Target, thiamine biosynthesis protein ThiS: MSNQINLQVNGETRNCLSPITLPKLLQQLGFNPRLVAVEYNGEILHNQFWTETQIKNGDRLEVVTIVGGG

Starting nanobody, numbered sequentially along the chain: QVQLQESGGGLVQAGGSLRVSCAASGRSIRTLVMAWFRQAPGKEREFLAAMDLDGETDYGDSVRGRFTISRDYAKNSVDLQLDGLRPEDTAVYYCAALDLGRPSGSVSELLYWGQGTQVTVSS

Predicted starting complex, target first:
């Protein structure tokens, strides 16, 4: 059974169902995973580690996308 | 630290072509996601094209089929070929880079912009 969890994304609360991989989470949040950098709980998380990272309730993401107009 | 220098802008007649180039220094373009934007006076900045680390491309709807992004590893540059130019393509064209190879720091510090190059299309 999937569990709803809450995250901080760029300073705002967002919801998703756990378990989820980071690339899929980014897509659900409206980002293109190929065109972003991610800071996970205060540390840059390179994309080679994204699928092995367990996203947990209360996690904090800072996401920068090159294609976002602002 | 990454520095970006655009070049190749200028005046061209409608229907013409122009190639703008973005040379990167401080980092290899192999570690940079790079993109082109433009901004005309009084308008919001518009996304044109991006290239990821694997060389896959994305284009804005208004320019798909007319503009082509490519890499030049020898010059460490990312170029945008502008074909079928129209007066409404007149703008300052900006290069941006997202440095995915940097090991530490805040992600907000990974995004870099060039100074821009003017493209003017006469009717």
């Amino acid at each position: 059974m999937s569990n709803q969890i809450n995250l901080q994304v760029n300073g705002e609360t967002r919801n998703c169902l756990s378990p989820i991989t980071l690339p899929k989470l980014l897509q659900q949040l409206g980002f293109n995973p190929r065109l972003v950098a991610v800071e996970y709980n205060g540390e840059i998380l390179h994309n080679q580690f994204w699928t092995e990272t367990q996203i947990k309730n209360g996690d904090r993401l800072e996401v920068v996308t090159i294609v976002g107009g602002g | 630290q990454v520095q970006l220098q655009e070049s190749g802008g200028g005046l061209v007649q409608a229907g013409g072509s122009l190639r703008v180039s973005c040379a990167a220094s401080g980092r290899s373009i192999r570690t940079l996601v790079m993109a082109w934007f433009r901004q005309a006076p009084g308008k919001e900045r518009e996304f044109l094209a991006a290239m990821d680390l694997d060389g896959e491309t994305d284009y804005g709807d208004s320019v798909r089929g007319r503009f082509t992004i490519s890499r030049d590893y020898a010059k460490n540059s990312v170029d945008l070929q502008l074909d079928g130019l129209r007066p409404e393509d007149t703008a300052v064209y900006y290069c941006a880079a997202l440095d995915l190879g940097r090991p530490s720091g805040s992600v907000s510090e990974l995004l870099y912009w060039g100074q821009g190059t003017q493209v003017t299309v006469s009717s």

All structures and binding effects here are computed, not measured.

## Trial 1

What does A50V in the nanobody's CDR2 do?

Result: Computed binding drops sharply. A50 rests against target L35, but valine yields no reliable bound structure, suggesting too little room for a branched side chain. The starting design stays.

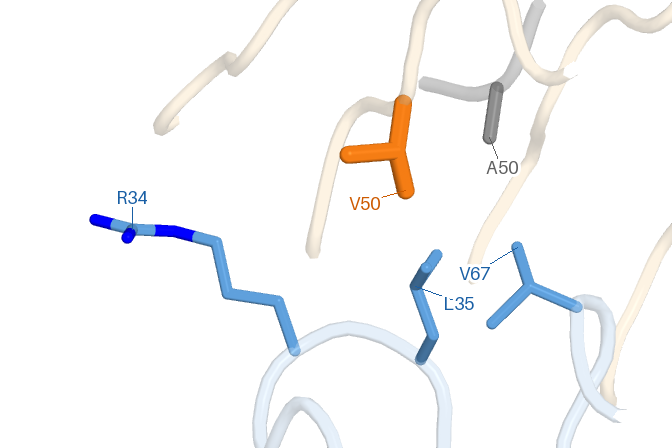
A50V near target R34, L35 and V67, with the old side chain gray, the new one orange and target residues blue. These views use one predicted model apiece and draw its polar contacts as dashes; some don't hold up in repeat predictions, and the text doesn't count them.

## Trial 2

How does D58P in CDR2 fare?

Result: It is predicted to destabilize the complex and is dropped. Proline gives up a salt bridge to target R34 and only grazes target L35. Binder D54 picks up R34, but contacts with target I44 and H46 also disappear.

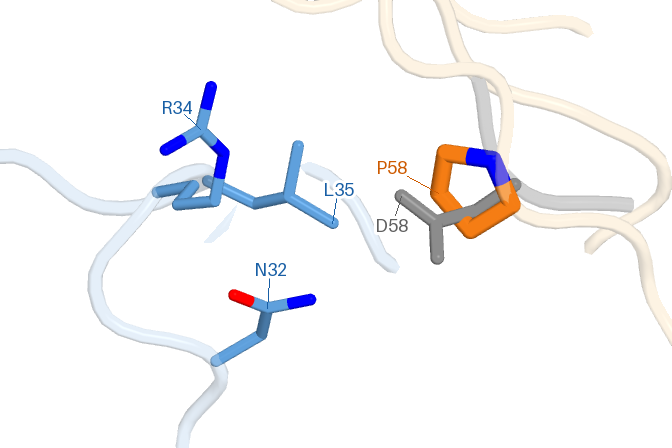
D58P near target N32, R34 and L35.

## Trial 3

What follows from P103T in CDR3?

Result: Computed binding goes up, making this the current lead. Proline brushes target H46, and threonine brushes both H46 and I44. Such faint contacts do not explain the gain; a less constrained loop might.

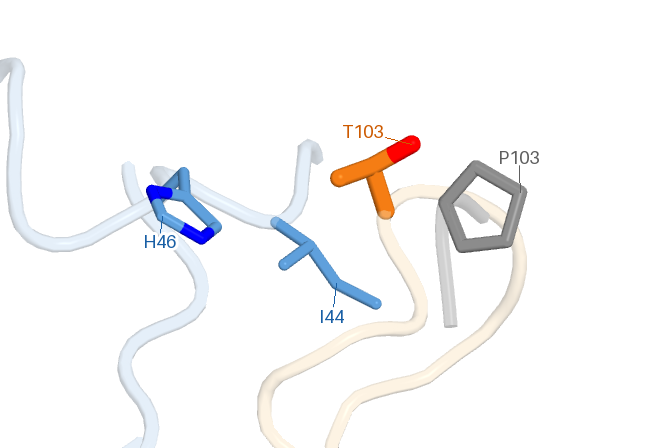
P103T near target I44 and H46.

## Trial 4

What happens with D58Y in CDR2?

Result: The mutation is predicted to stabilize the complex and is kept. Tyrosine trades the salt bridge to target R34 for a hydrogen bond and lays its ring against target L35, plausibly covering greasy surface that aspartate cannot. Binder D54 now pairs with R34, and binder S106 hydrogen-bonds to target E39, although some packing against L35 and target I66 is lost elsewhere.

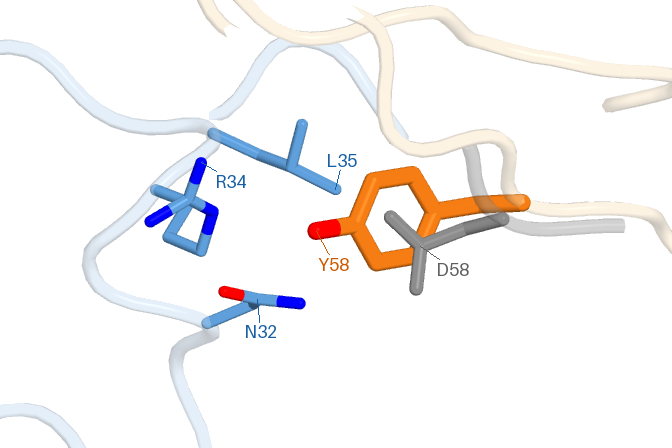
D58Y near target N32, R34 and L35.

## Trial 5

How does Y58S in CDR2 compare with the current lead?

Result: Computed binding goes down, so tyrosine stays. Serine loses the hydrogen bond to target R34 and only skims target N32 and L35. It seems too short to replace the ring's packing.

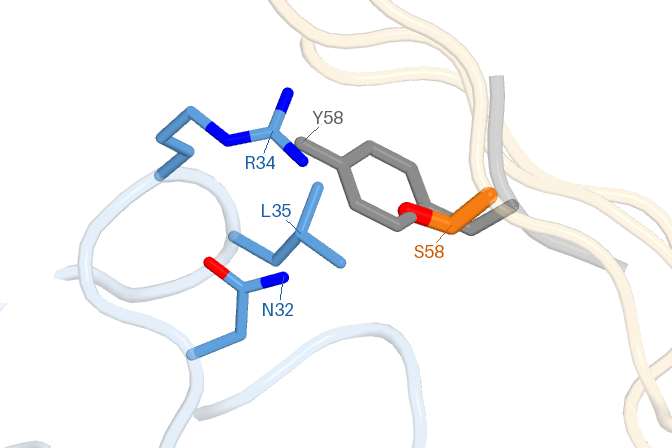
Y58S near target N32, R34 and L35.

## Trial 6

What do Y58T/L98W, in CDR2 and CDR3, do together?

Result: The pair is predicted to destabilize the complex severely and is discarded. No dependable binding arrangement emerges. L98 normally nestles against target V36, A37 and I66, where tryptophan may be too large, but losing binder Y58 could also be responsible.

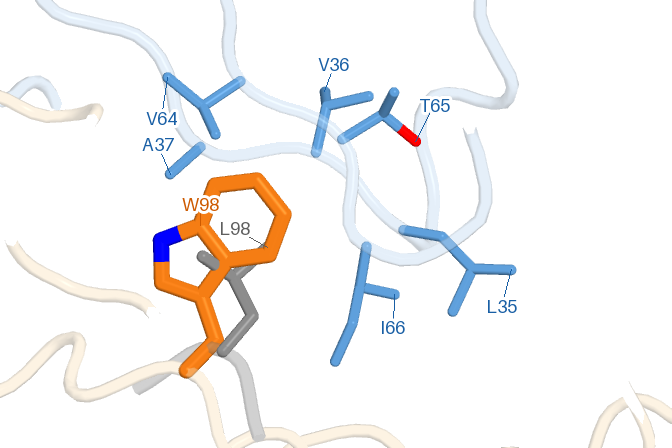
L98W near target L35, V36, A37, V64, T65 and I66.

## Trial 7

What is the effect of Y58M in CDR2?

Result: Computed binding falls, and the current lead stands. Methionine still meets target L35 but makes no hydrogen bond to target R34. Hydrophobic contact alone apparently cannot match tyrosine's flat ring and polar tip.

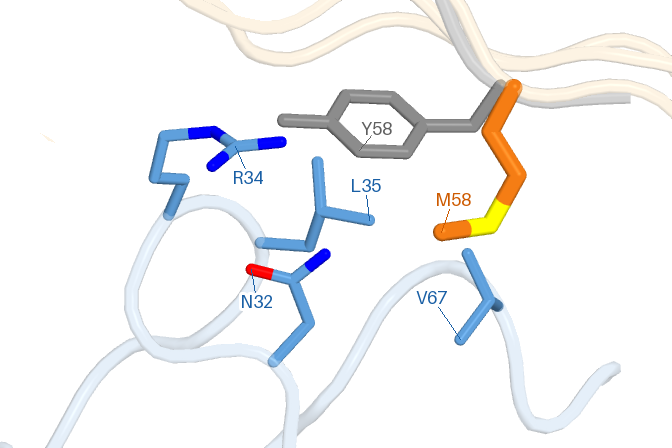
Y58M near target N32, R34, L35 and V67.

## Trial 8

Where does S104V in CDR3 leave the design?

Result: Computed binding is essentially unchanged, and serine is retained. Both side chains only graze target I44, so the greasier valine probably buries little extra surface.

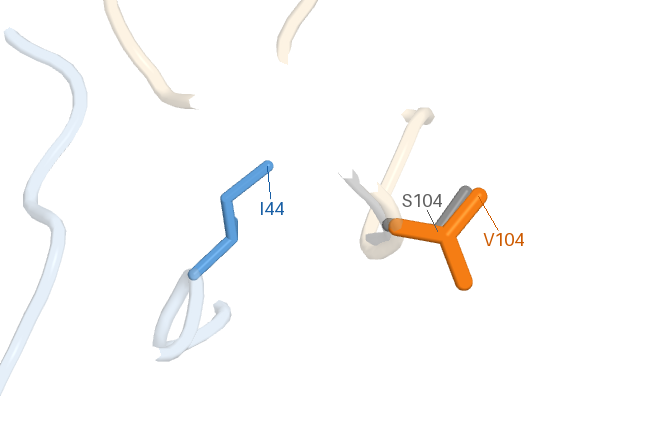
S104V near target I44.

## Trial 9

How does S106T in CDR3 turn out?

Result: Predicted stability stays about level, and the mutation is not adopted. Threonine loses serine's hydrogen bond to target E39, merely brushing E39 and I44. Binder Y58's hydrogen bond to target R34 also goes, suggesting that neither bond is essential.

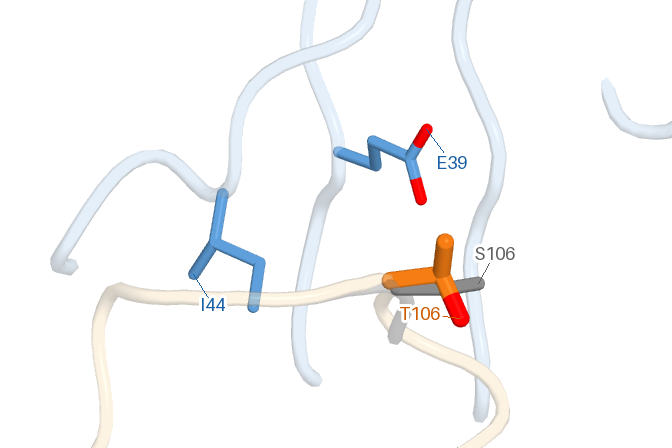
S106T near target E39 and I44.

## Trial 10

What does V33Y in CDR1 do?

Result: Computed binding goes down steeply, so valine stays. V33 sits against target I66, whereas tyrosine gives no trustworthy model of the complex. The ring likely overfills a space suited to a compact side chain.

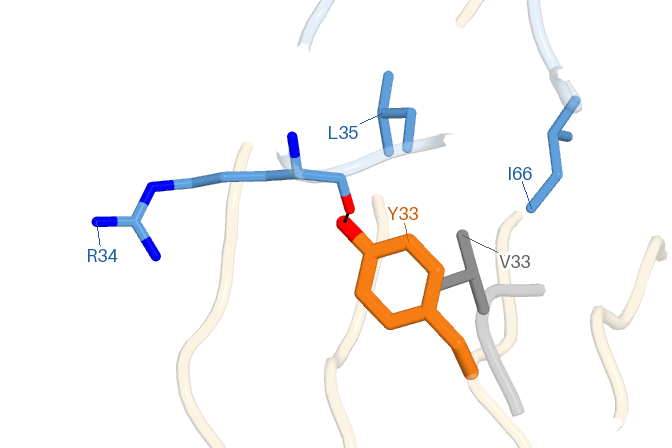
V33Y near target R34, L35 and I66.

## Trial 11

How does G105M in CDR3 fare?

Result: It is predicted to destabilize the complex and is set aside. Glycine lies lightly against target I44, while methionine finds no lasting contact, and binder S106 loses its hydrogen bond to target E39. The loop may need glycine's backbone freedom.

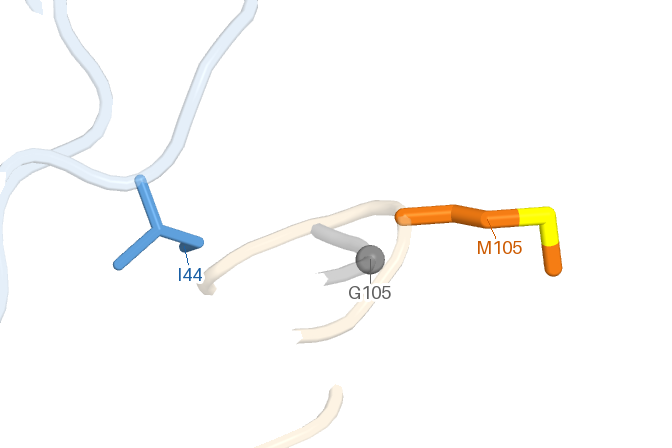
G105M near target I44.

## Trial 12

What comes of A96R/S106R, both in CDR3?

Result: Computed binding goes up, and the pair enters the current lead. Where alanine hardly reaches target I66, R96 presses against it and hydrogen-bonds to the target backbone at I66 and G68. R106 turns serine's hydrogen bond with target E39 into a salt bridge. Arginine's reach and positive charge plausibly suit both sites, though this trial cannot divide the credit. Binder Y58 loses its hydrogen bond to target R34.

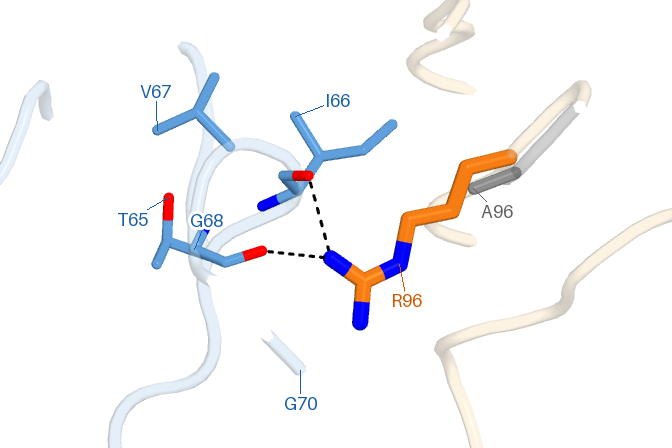
A96R near target T65, I66, V67, G68 and G70.

## Trial 13

What happens with A35M/Y58D, in CDR1 and CDR2?

Result: A large destabilization is predicted, and neither mutation is kept. Methionine extends alanine's contact with target I66 to L35 and V67, but framework residues F37 and F47 lose their hold on V67, hinting at crowding. Aspartate gives up tyrosine's packing with target L35 and finds no steady partner. Either mutation, or both, could account for the drop.

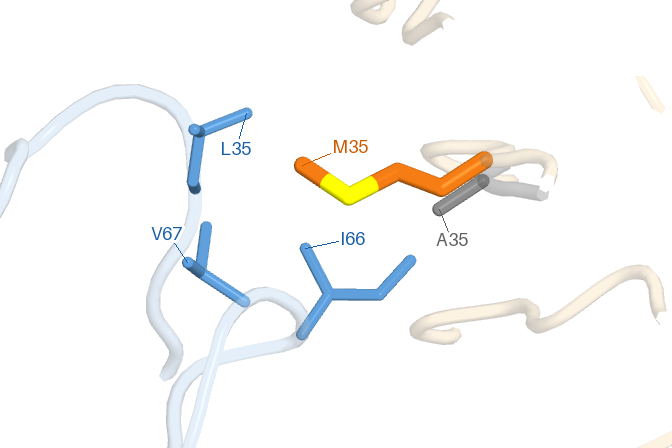
A35M near target L35, I66 and V67.

## Trial 14

What is the effect of L100F in CDR3?

Result: Computed binding goes down, so leucine remains. Phenylalanine leaves target A37 for N47 and gains a backbone hydrogen bond to target H46. Leucine's snug fit against A37 may be worth more than these new contacts.

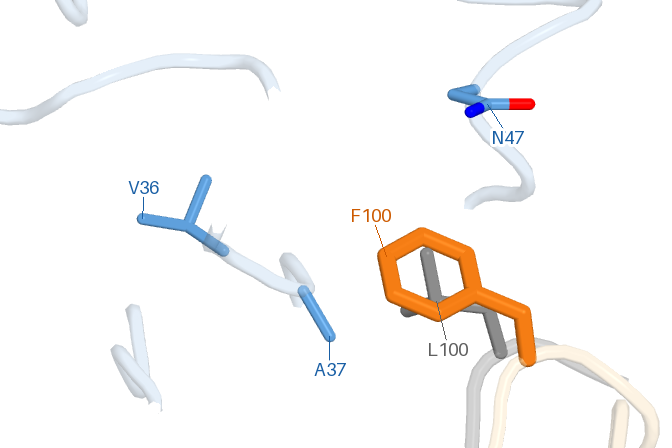
L100F near target V36, A37 and N47.

## Trial 15

How do L100W/G105W, both in CDR3, compare with the current lead?

Result: They are predicted to destabilize the complex strongly and are dropped. W100 keeps target A37 and adds H46, N47 and W50, while W105, like glycine, only skims target I44. The contacts do not explain the loss. Larger side chains fare poorly at each position separately, so bulk may strain the loop.

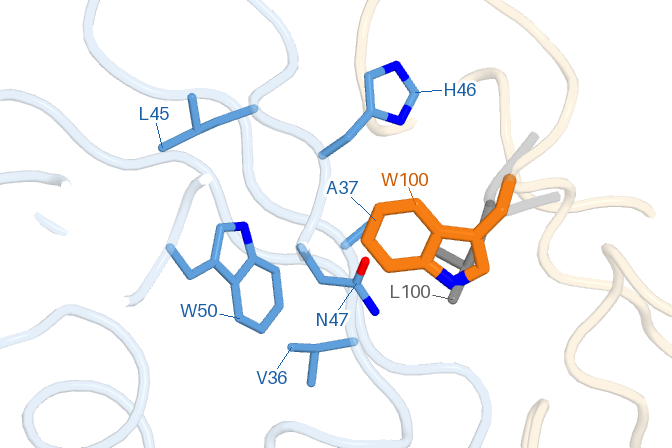
L100W near target V36, A37, L45, H46, N47 and W50.

## Trial 16

What follows from D54G in CDR2?

Result: Computed binding holds about steady, and aspartate is retained. Glycine gives up the salt bridge to target R34, leaving only faint contact. That bridge may be dispensable because binder D52 already pairs with R34.

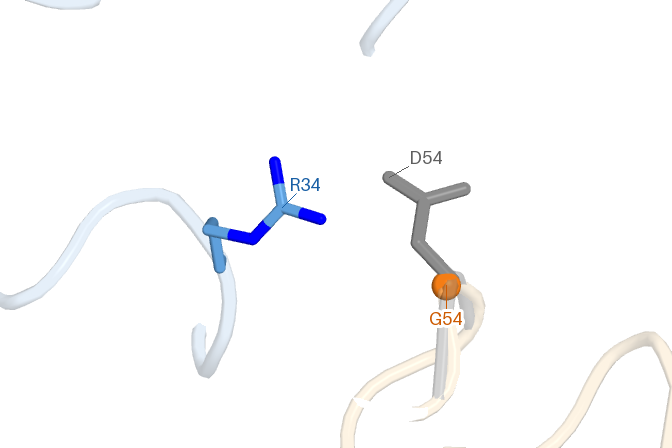
D54G near target R34.

## Trial 17

What does R96G in CDR3 do?

Result: Computed binding goes down, and arginine stays. Glycine loses the hydrogen bonds to the target backbone at I66 and G68, and hardly reaches I66. Binder F37, L111 and W113 gain contact with I66, while V33 and L98 lose it. This supports a contribution from R96 itself, leaving R106's share unknown.

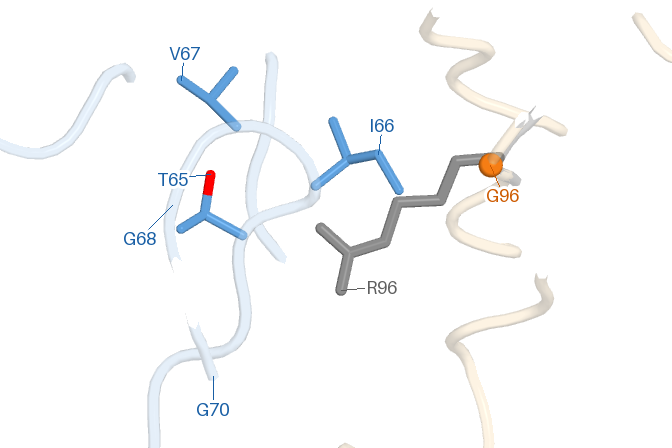
R96G near target T65, I66, V67, G68 and G70.

## What ThiS wants from a binder

The best design carries D58Y/A96R/P103T/S106R. Its interface is confidently modelled, and its predicted binding is far better than the starting nanobody's.

Final sequence: QVQLQESGGGLVQAGGSLRVSCAASGRSIRTLVMAWFRQAPGKEREFLAAMDLDGETYYGDSVRGRFTISRDYAKNSVDLQLDGLRPEDTAVYYCRALDLGRTSGRVSELLYWGQGTQVTVSS

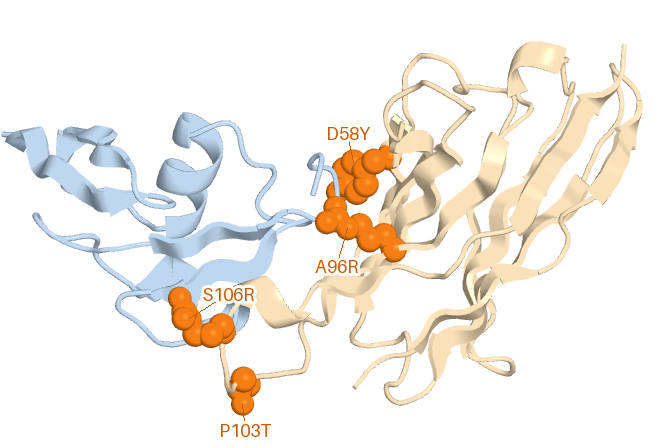
The final complex, with the target pale blue, the binder pale orange and side chains that differ from the start as orange spheres.

The predictions favor a close hydrophobic fit around target I66 and V67. Compact binder V33 and A35 meet I66, while aromatic F37 and F47 meet V67. Aliphatic binder L98, L100, V107, L110 and L111 cover the target's strand surface around A37 and V64 and neighboring I44, with V107 adding a backbone hydrogen bond to target E39.

Around this core, the models favor tyrosine at binder position 58 against target L35, arginine at 96 reaching the backbone of target I66 and G68, and threonine over proline at 103. Binder D52 supplies an acidic partner for target R34, and R106 a basic one for target E39, though neither is tested alone. Binder positions 54 and 104 tolerate the substitutions tried.

The predictions argue against stripping away Y58 or R96, and against extra bulk at binder positions 33, 50, 100 and 105. The same may hold at 35 and 98, which are changed only alongside another mutation. On this target, touching more residues does not by itself raise computed binding.